Mutations in a minibinder designed against bacterial alkylmercury lyase

The binder covered a patch of alkylmercury lyase formed by helical segments, a loop and a neighbouring strand, where aliphatic side chains lay among lysines and asparagines. The binder had 66 residues and met this surface mainly through its first and third helices. All structures and outcomes described here were computed, and none was measured.

Target sequence: MIEFQYFNDCPNASTTLNNLKTLIKKNVININEVKIVEIESPEDAAKLNFQGSPTILINGIDIYTGEIPDNTNFSCRYYLFDGKRTGIMSEEYIKLKYEEYKIKQK

Starting binder sequence: SEEEMIENQFRLLKFVFEDDLEEKVKRKGEKFTEEVLDKIVRKVLDKAIKNGENVTDAMNAYLKAN

A model of the two together, with the target as the first chain:
């Protein structure tokens, strides 16, 4: 199960979402394993241990940290890739993590 | 349940392919509405299920043929 979590006020979430959609359209990610979750309130964010927008979990594991979320951050999230700060997870990074965790599911 | 799984596939196919379908419909000179989107996706999904086909491959084939 791959879960995309976001809230609408974060402009970089749409770019990462489009990267995920591309992988689905290419049948790299099976559409039956996908869940899209819009975070609509601070209460929902707390309940889900939301890590900021956007977040991608695979089997409950945050693909950036490699850990199960245990706190809440209701904000626009930034990532460091090769020392560069960005709000975007690339198509290639998402694919790499999906394939890595798909093997471990078996 | 099977009905819940099919309805989830329907919602996800709409969500993922809405922009591609909008482009195709508008290129034919037609108005793109939620009713048109639902009709196309339901048709493709039902056919794919009947034929045991991958639903994403079926949608891509529809877009290529139309």
């Amino acid at each position: 199960m791959i879960e995309f979590q976001y809230f609408n006020d974060c402009p970089n979430a749409s770019t990462t979402l489009n990267n995920l959609k591309t992988l689905i359209k290419k049948n790299v990610i099976n559409i039956n394993e996908v869940k899209i979750v819009e975070i609509e309130s601070p209460e929902d964010a707390a309940k889900l241990n939301f890590q900021g927008s956007p977040t991608i979990l695979i089997n409950g594991i945050d693909i950036y940290t490699g850990e199960i979320p245990d706190n809440t951050n209701f904000s626009c999230r930034y990532y460091l890739f090769d020392g560069k700060r960005t709000g975007i997870m690339s198509e290639e990074y998402i694919k790499l993590k999906y394939e890595e965790y798909k093997i471990k599911q078996k | 349940s099977e009905e819940e799984m099919i309805e989830n596939q329907f919602r996800l196919l709409k969500f993922v392919f809405e922009d591609d379908l909008e482009e195709k419909v508008k290129r034919k000179g037609e108005k793109f509405t939620e009713e048109v989107l639902d009709k196309i996706v339901r048709k493709v999904l039902d056919k794919a299920i009947k034929n045991g086909e991958n639903v994403t491959d079926a949608m891509n084939a529809y877009l290529k043929a139309n």

Each candidate was compared with the parent sequence, meaning the best design up to that point. Mutations were always in the binder and came in groups, so their individual contributions could only be inferred.

Candidate 1. Leucine 12 to methionine, asparagine 54 to lysine and threonine 56 to glutamate had a negative predicted effect. Met12 extended beyond target Ile31 and Val34 to Ile36, but Lys54 lost the hydrogen bond to target Asn27. Glu56 left target Lys25 and Asn27 to lie against Ile31 and bond to its backbone. The looser hold on the target loop may have outweighed these gains.

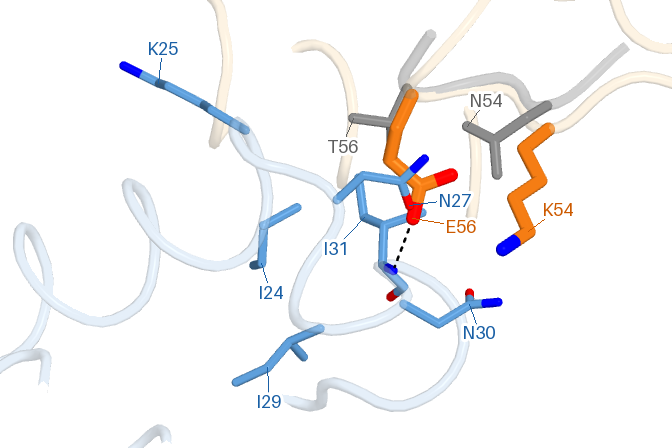
Threonine 56 to glutamate and asparagine 54 to lysine near target Lys25, Asn27 and Ile31, with old side chains gray, new ones orange and target residues blue. Only one of the repeated predictions is pictured each time, with dashes for its possible hydrogen bonds; the text goes by what most predictions agree on, which may be fewer bonds.

Candidate 2. For phenylalanine 15 to tyrosine, aspartate 20 to glutamate, asparagine 54 to phenylalanine and asparagine 60 to phenylalanine, the predicted effect was strongly negative. Glu20 kept the salt bridge with target Lys25, and Tyr15 still touched target Leu17, Lys21 and Ile36, though without the backbone bond to Lys21. The new phenylalanines could not reproduce the asparagines' hydrogen bonds to target Asn27 and the Lys25 backbone, a plausible cost.

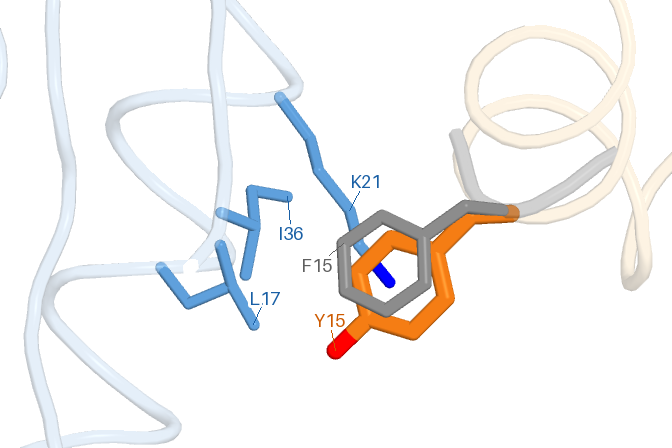
Phenylalanine 15 to tyrosine beside target Leu17, Lys21 and Ile36.

Candidate 3. Glutamine 9 to methionine, leucine 13 to tyrosine, valine 16 to proline and asparagine 60 to glycine gave a strongly negative predicted effect. No reliable complex was obtained. In the parent sequence, Val16 lay against target Lys21, Ile24 and Lys25. Proline lacks the amide hydrogen that a helix needs and may have distorted this segment, while the side-chain bonds of Gln9 and Asn60 were also forfeited.

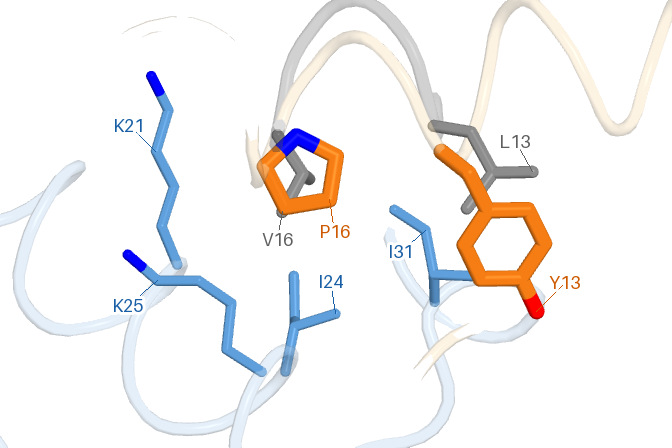
Valine 16 to proline and leucine 13 to tyrosine near target Lys21, Ile24, Lys25 and Ile31.

Candidate 4. The predicted effect of leucine 13 to valine, phenylalanine 15 to leucine and valine 16 to proline was strongly negative. The binder again could not be placed with confidence. Positions 13 and 15, which had faced target Ile31 and Ile36 respectively, stayed hydrophobic, leaving proline within the first helix as the likeliest cause.

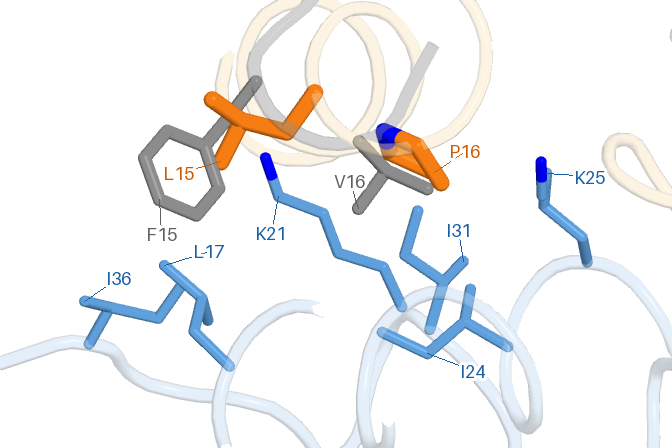
Valine 16 to proline and phenylalanine 15 to leucine near target Lys21, Ile24 and Ile36.

Candidate 5. Asparagine 8 to histidine, phenylalanine 15 to isoleucine, glutamate 35 to alanine and threonine 56 to valine had a positive predicted effect. Asn8 had made no lasting contact, whereas His8 hydrogen-bonded to the backbone of target Val34. Val56, with a methyl replacing threonine's hydroxyl, retained target Lys25 and Asn27 and added Ile24 and Ile31. Ile15 kept target Ile36 and the backbone bond to Lys21 but left Leu17, and Ala35 lay outside the interface. The new backbone bond and wider nonpolar contact probably offset the loss of Asn54's bond to target Asn27. This candidate became the parent sequence.

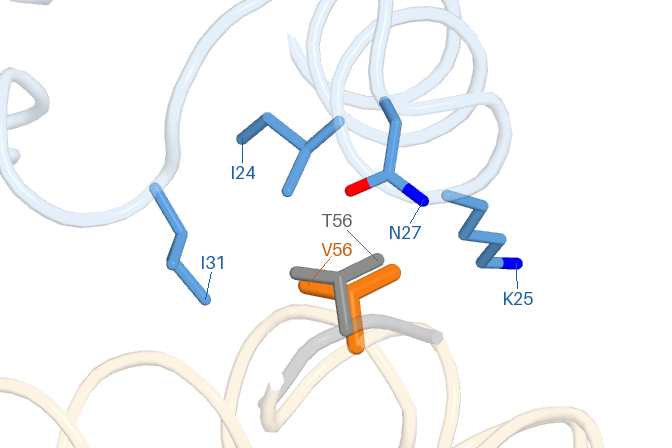
Threonine 56 to valine among target Ile24, Lys25, Asn27 and Ile31.

Candidate 6. A strongly negative predicted effect followed histidine 8 to tyrosine, valine 16 to tyrosine, phenylalanine 17 to tyrosine and valine 56 to glutamine. The modelled placement was uncertain. Both valines had fitted against target Ile24 and Lys25, where a bulky ring or a long polar side chain may have been hard to accommodate.

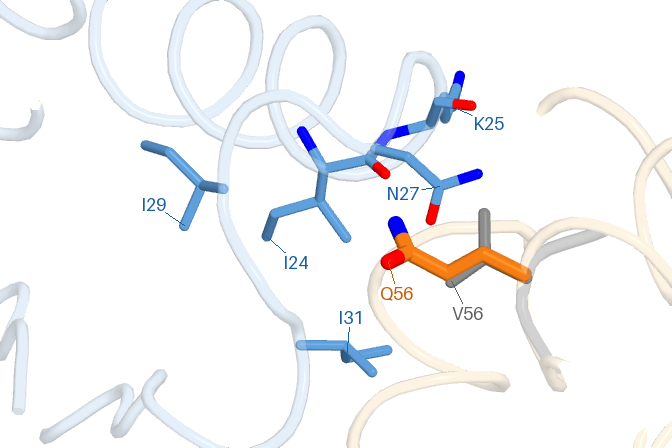
Valine 56 to glutamine, laid onto the parent's pose, near target Ile24, Lys25, Asn27 and Ile31.

Candidate 7. With glutamate 4 to alanine, methionine 5 to arginine, glutamate 30 to glutamine and asparagine 51 to lysine, the predicted effect was neutral. Only Met5 had reached the target, grazing Asn32, and none of the replacements made a lasting contact. Changes in charge at these peripheral sites apparently mattered little. The parent sequence was retained.

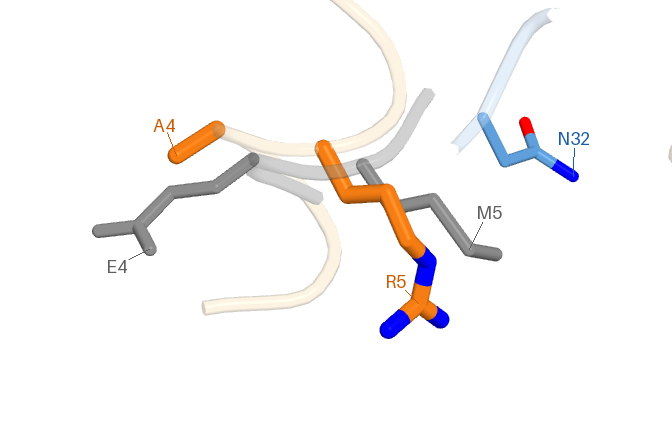
Methionine 5 to arginine and glutamate 4 to alanine near target Asn32.

Candidate 8. Glutamine 9 to lysine, leucine 12 to serine and asparagine 54 to glutamine produced a strongly negative predicted effect. Leu12 had covered target Ile31, Val34 and Ile36, but the small, polar serine reached only Ile31. Lys9 rested on target Asn32 without the former hydrogen bond, Gln54 merely brushed that residue, and Val56 lost target Ile24. Reduced hydrophobic burial was a likely contributor.

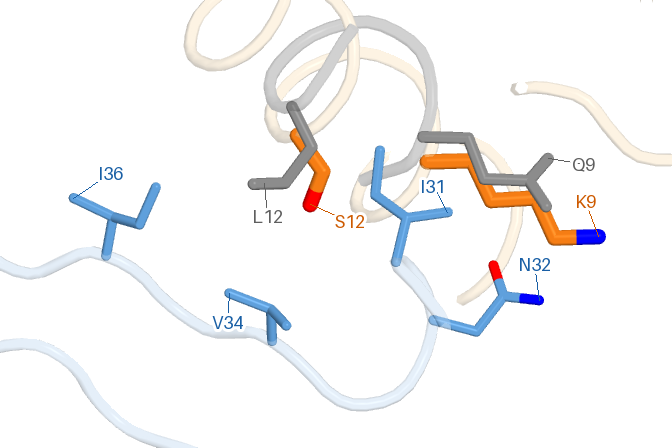
Leucine 12 to serine and glutamine 9 to lysine beside target Ile31, Asn32, Val34 and Ile36.

Candidate 9. The predicted effect was neutral for methionine 5 to glutamine, glutamine 9 to isoleucine and aspartate 57 to glutamate. Ile9 exchanged a hydrogen bond to target Asn32 for packing against Ile31 and Asn32. Glu57 lost aspartate's bond to target Asn27, and Gln5 made no stable contact. Either the added packing compensated or these bonds were dispensable. The mutations were not carried forward.

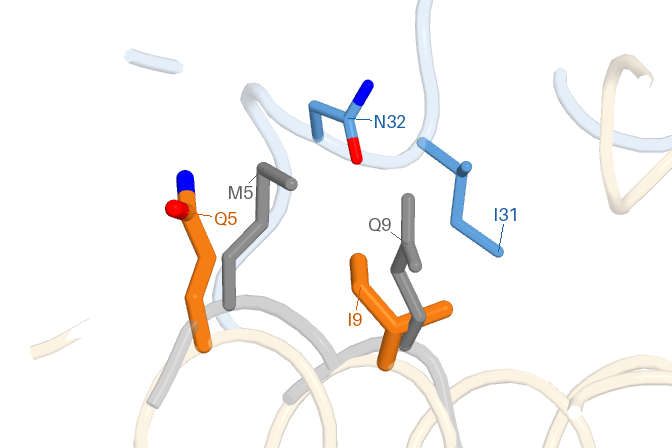
Glutamine 9 to isoleucine and methionine 5 to glutamine beside target Ile31 and Asn32.

Candidate 10. For leucine 12 to isoleucine, glutamate 34 to aspartate and isoleucine 49 to valine, the predicted effect was positive. Ile12 kept target Ile31 and Val34 but no longer reached Ile36. His8 gained a hydrogen bond to the backbone of target Ile31, and Asn54 recovered its bond to target Asn27. The β-branched side chain may have let the helix sit more favorably, although the other mutations, both in the second helix and away from the target, could have acted indirectly. This candidate became the parent sequence.

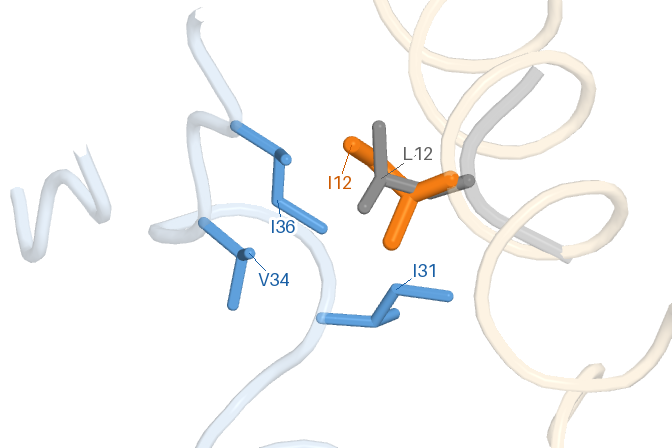
Leucine 12 to isoleucine beside target Ile31, Val34 and Ile36.

Candidate 11. Glutamine 9 to leucine, isoleucine 12 to leucine, aspartate 20 to tyrosine and valine 56 to glutamate had a strongly negative predicted effect. No dependable binding mode emerged. Tyrosine could not replace Asp20's salt bridge with target Lys25, and glutamate put a charge where valine had met target Ile24 and Ile31. Either could have destabilized the interface.

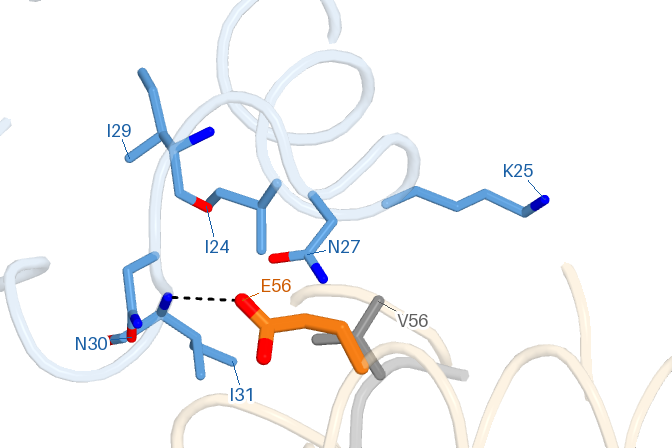
Valine 56 to glutamate near target Ile24, Lys25, Asn27 and Ile31.

Candidate 12. Leucine 13 to tyrosine, aspartate 20 to tryptophan and asparagine 54 to aspartate were strongly negative in predicted effect. Tyr13 stayed on target Ile31 and added a hydrogen bond to Asn32, but Trp20 only leaned on target Lys25, and Asp54 lost the bond to target Asn27. His8 gave up its backbone bonds as new contacts formed with target Lys35 and Ile36, suggesting that the first helix had shifted.

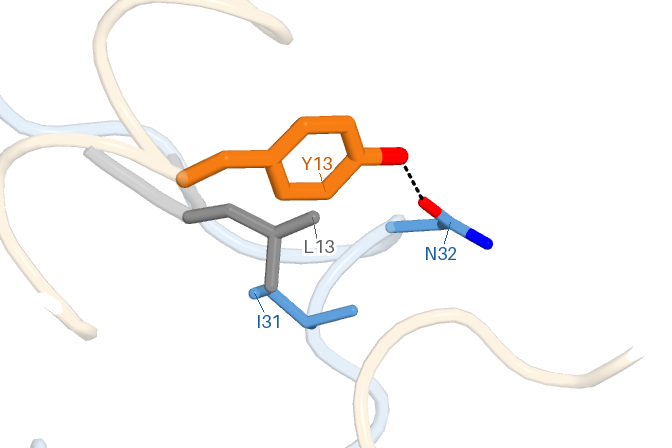
Leucine 13 to tyrosine beside target Ile31 and Asn32.

Candidate 13. Combining glutamine 9 to lysine, valine 16 to tyrosine and asparagine 54 to tyrosine gave a strongly negative predicted effect. The complex was too uncertain for contacts to be assigned. As in candidate 6, Tyr16 may have crowded the target helix around Lys21, Ile24 and Lys25. The amides that had bonded to target Asn32 and Asn27 were also gone.

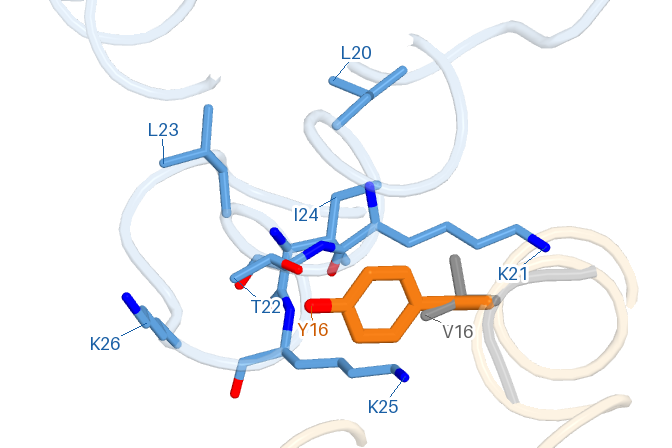
Valine 16 to tyrosine, laid onto the parent's pose, near target Lys21, Ile24 and Lys25.

Candidate 14. The predicted effect of methionine 5 to histidine, glutamine 9 to alanine, leucine 13 to lysine and valine 16 to alanine was strongly negative. His5 and Ala9 lost touch with target Asn32, and Lys13 only skimmed target Ile31. Ala16 appeared too small to fill valine's place against the target helix. His8 moved toward target Lys35 and Ile36, consistent with a less firmly seated first helix.

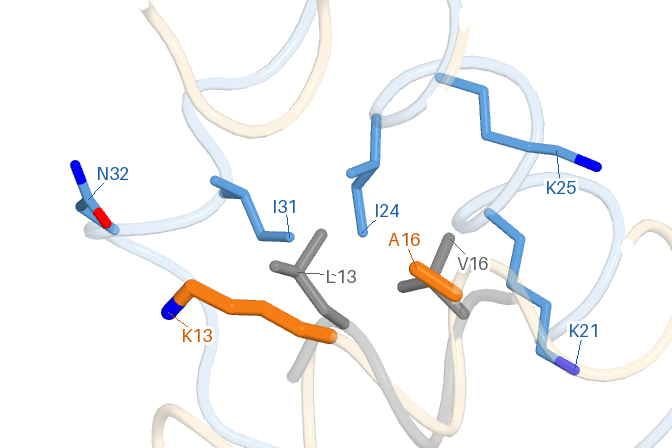
Valine 16 to alanine and leucine 13 to lysine near target Lys21, Ile24, Lys25 and Ile31.

Candidate 15. From leucine 13 to aspartate, isoleucine 15 to threonine and asparagine 54 to phenylalanine came a strongly negative predicted effect. Thr15 preserved isoleucine's contacts, but the short, charged Asp13 scarcely reached target Ile31. Phe54 lay against target Asn27 and Ile31 without hydrogen bonding. His8 and Gln9 also lost their bonds to target Ile31 and Asn32, respectively, so poorer packing at position 13 may have unsettled its neighbours.

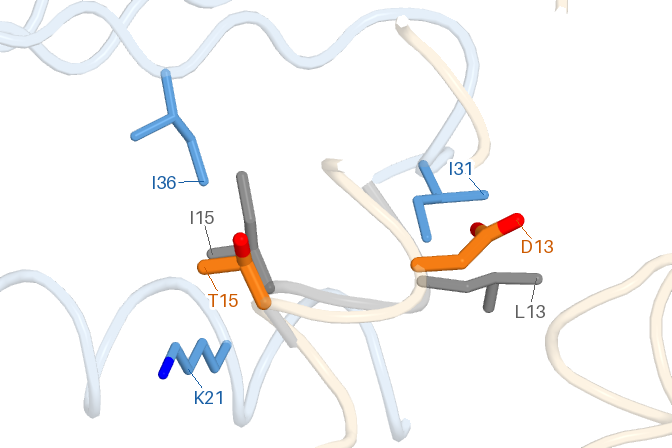
Isoleucine 15 to threonine and leucine 13 to aspartate near target Lys21, Ile31 and Ile36.

Candidate 16. Methionine 5 to threonine, isoleucine 12 to leucine, isoleucine 15 to glutamate and valine 16 to aspartate had a strongly negative predicted effect. The prediction offered no trustworthy arrangement of the chains. Although target Lys21 and Lys25 were nearby, the acids replaced residues that had covered target Ile36 and Ile24, where burying a carboxylate would probably be costly.

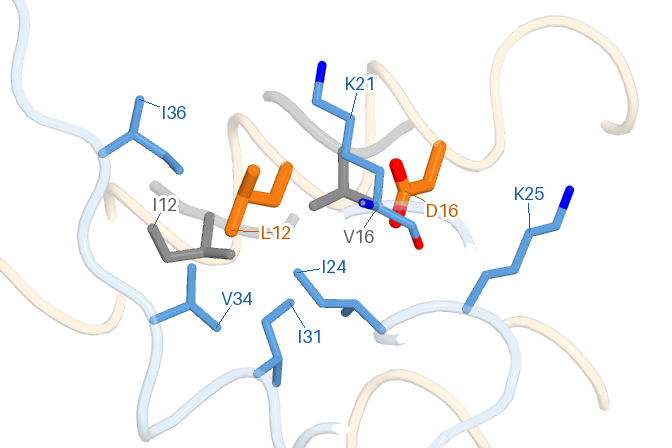
Isoleucine 12 to leucine and valine 16 to aspartate near target Ile24, Lys25, Ile31 and Val34.

Candidate 17. With methionine 5 to phenylalanine, histidine 8 to lysine, isoleucine 12 to leucine and leucine 13 to glutamate, the predicted effect was negative. Phe5 and Glu13 maintained contact with target Asn32 and Ile31, respectively, and Leu12 regained target Ile36. Lys8, however, made none of histidine's bonds to the target backbone, and Asn54 lost its bond to target Asn27. These losses may have outweighed the extra packing.

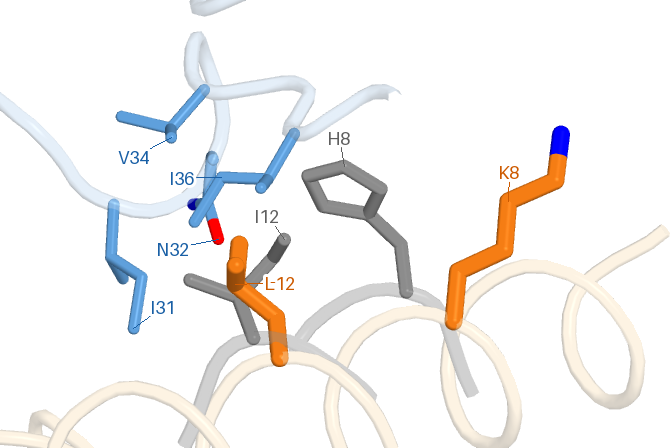
Isoleucine 12 to leucine and histidine 8 to lysine beside target Ile31, Asn32, Val34 and Ile36.

Candidate 18. The predicted effect was strongly negative for isoleucine 12 to serine, leucine 13 to asparagine, aspartate 20 to lysine and valine 56 to isoleucine. No convincing complex formed in the model. Polar residues replaced hydrophobic cover over target Ile31, and Lys20 put a like charge opposite target Lys25. Both offered plausible explanations, leaving the conservative change at position 56 impossible to judge.

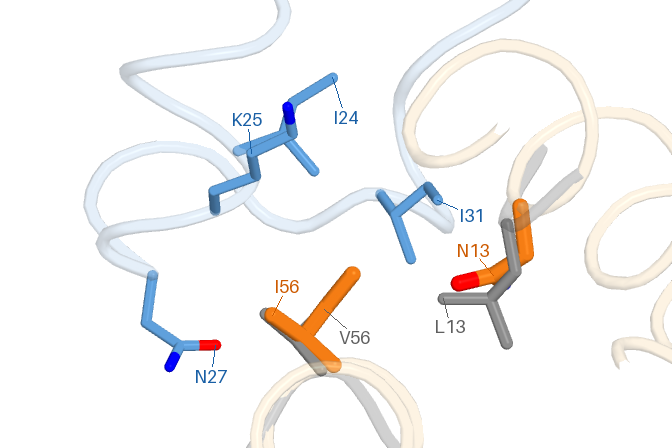
Valine 56 to isoleucine and leucine 13 to asparagine near target Ile24, Lys25, Asn27 and Ile31.

Candidate 10, which included the mutations of candidate 5, was the best design overall. Its interface was confidently modelled, and its predicted binding was far more favorable than that of the starting design.

Final binder sequence: SEEEMIEHQFRILKIVFEDDLEEKVKRKGEKFTDAVLDKIVRKVLDKAVKNGENVVDAMNAYLKAN

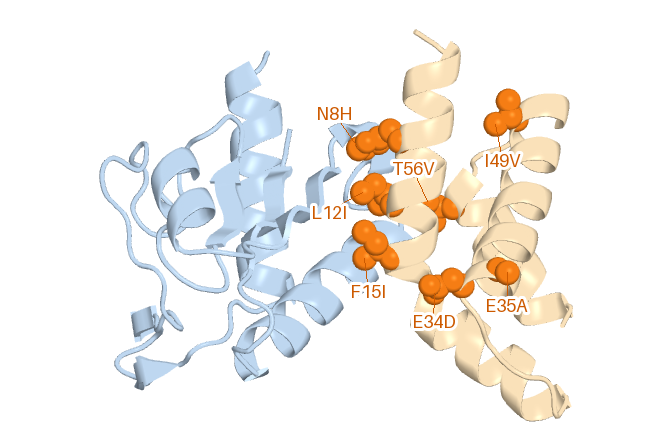
The final complex, with the target pale blue, the binder pale orange and side chains that differ from the start as orange spheres.

The predictions favored an aliphatic centre on the binder: Ile12 and Leu13 over target Ile31, with Ile12 also on Val34; Ile15 against target Ile36; and compact valines at 16 and 56 against target Ile24 and Lys25. Around it, they favored His8 bonded to the backbone of target Ile31 and Val34, an acid at 20 paired with target Lys25, Asn54 bonded to target Asn27, and Asn60 bonded to the target Lys25 backbone. Positions 5, 9 and 57 tolerated some change.

Although no mutation was tested alone, the predictions disfavored candidates with proline, tyrosine, alanine or aspartate at 16, polar or charged residues at 12 and 13, glutamate or glutamine at 56, and aromatic residues in place of the polar ones at 20, 54 and 60.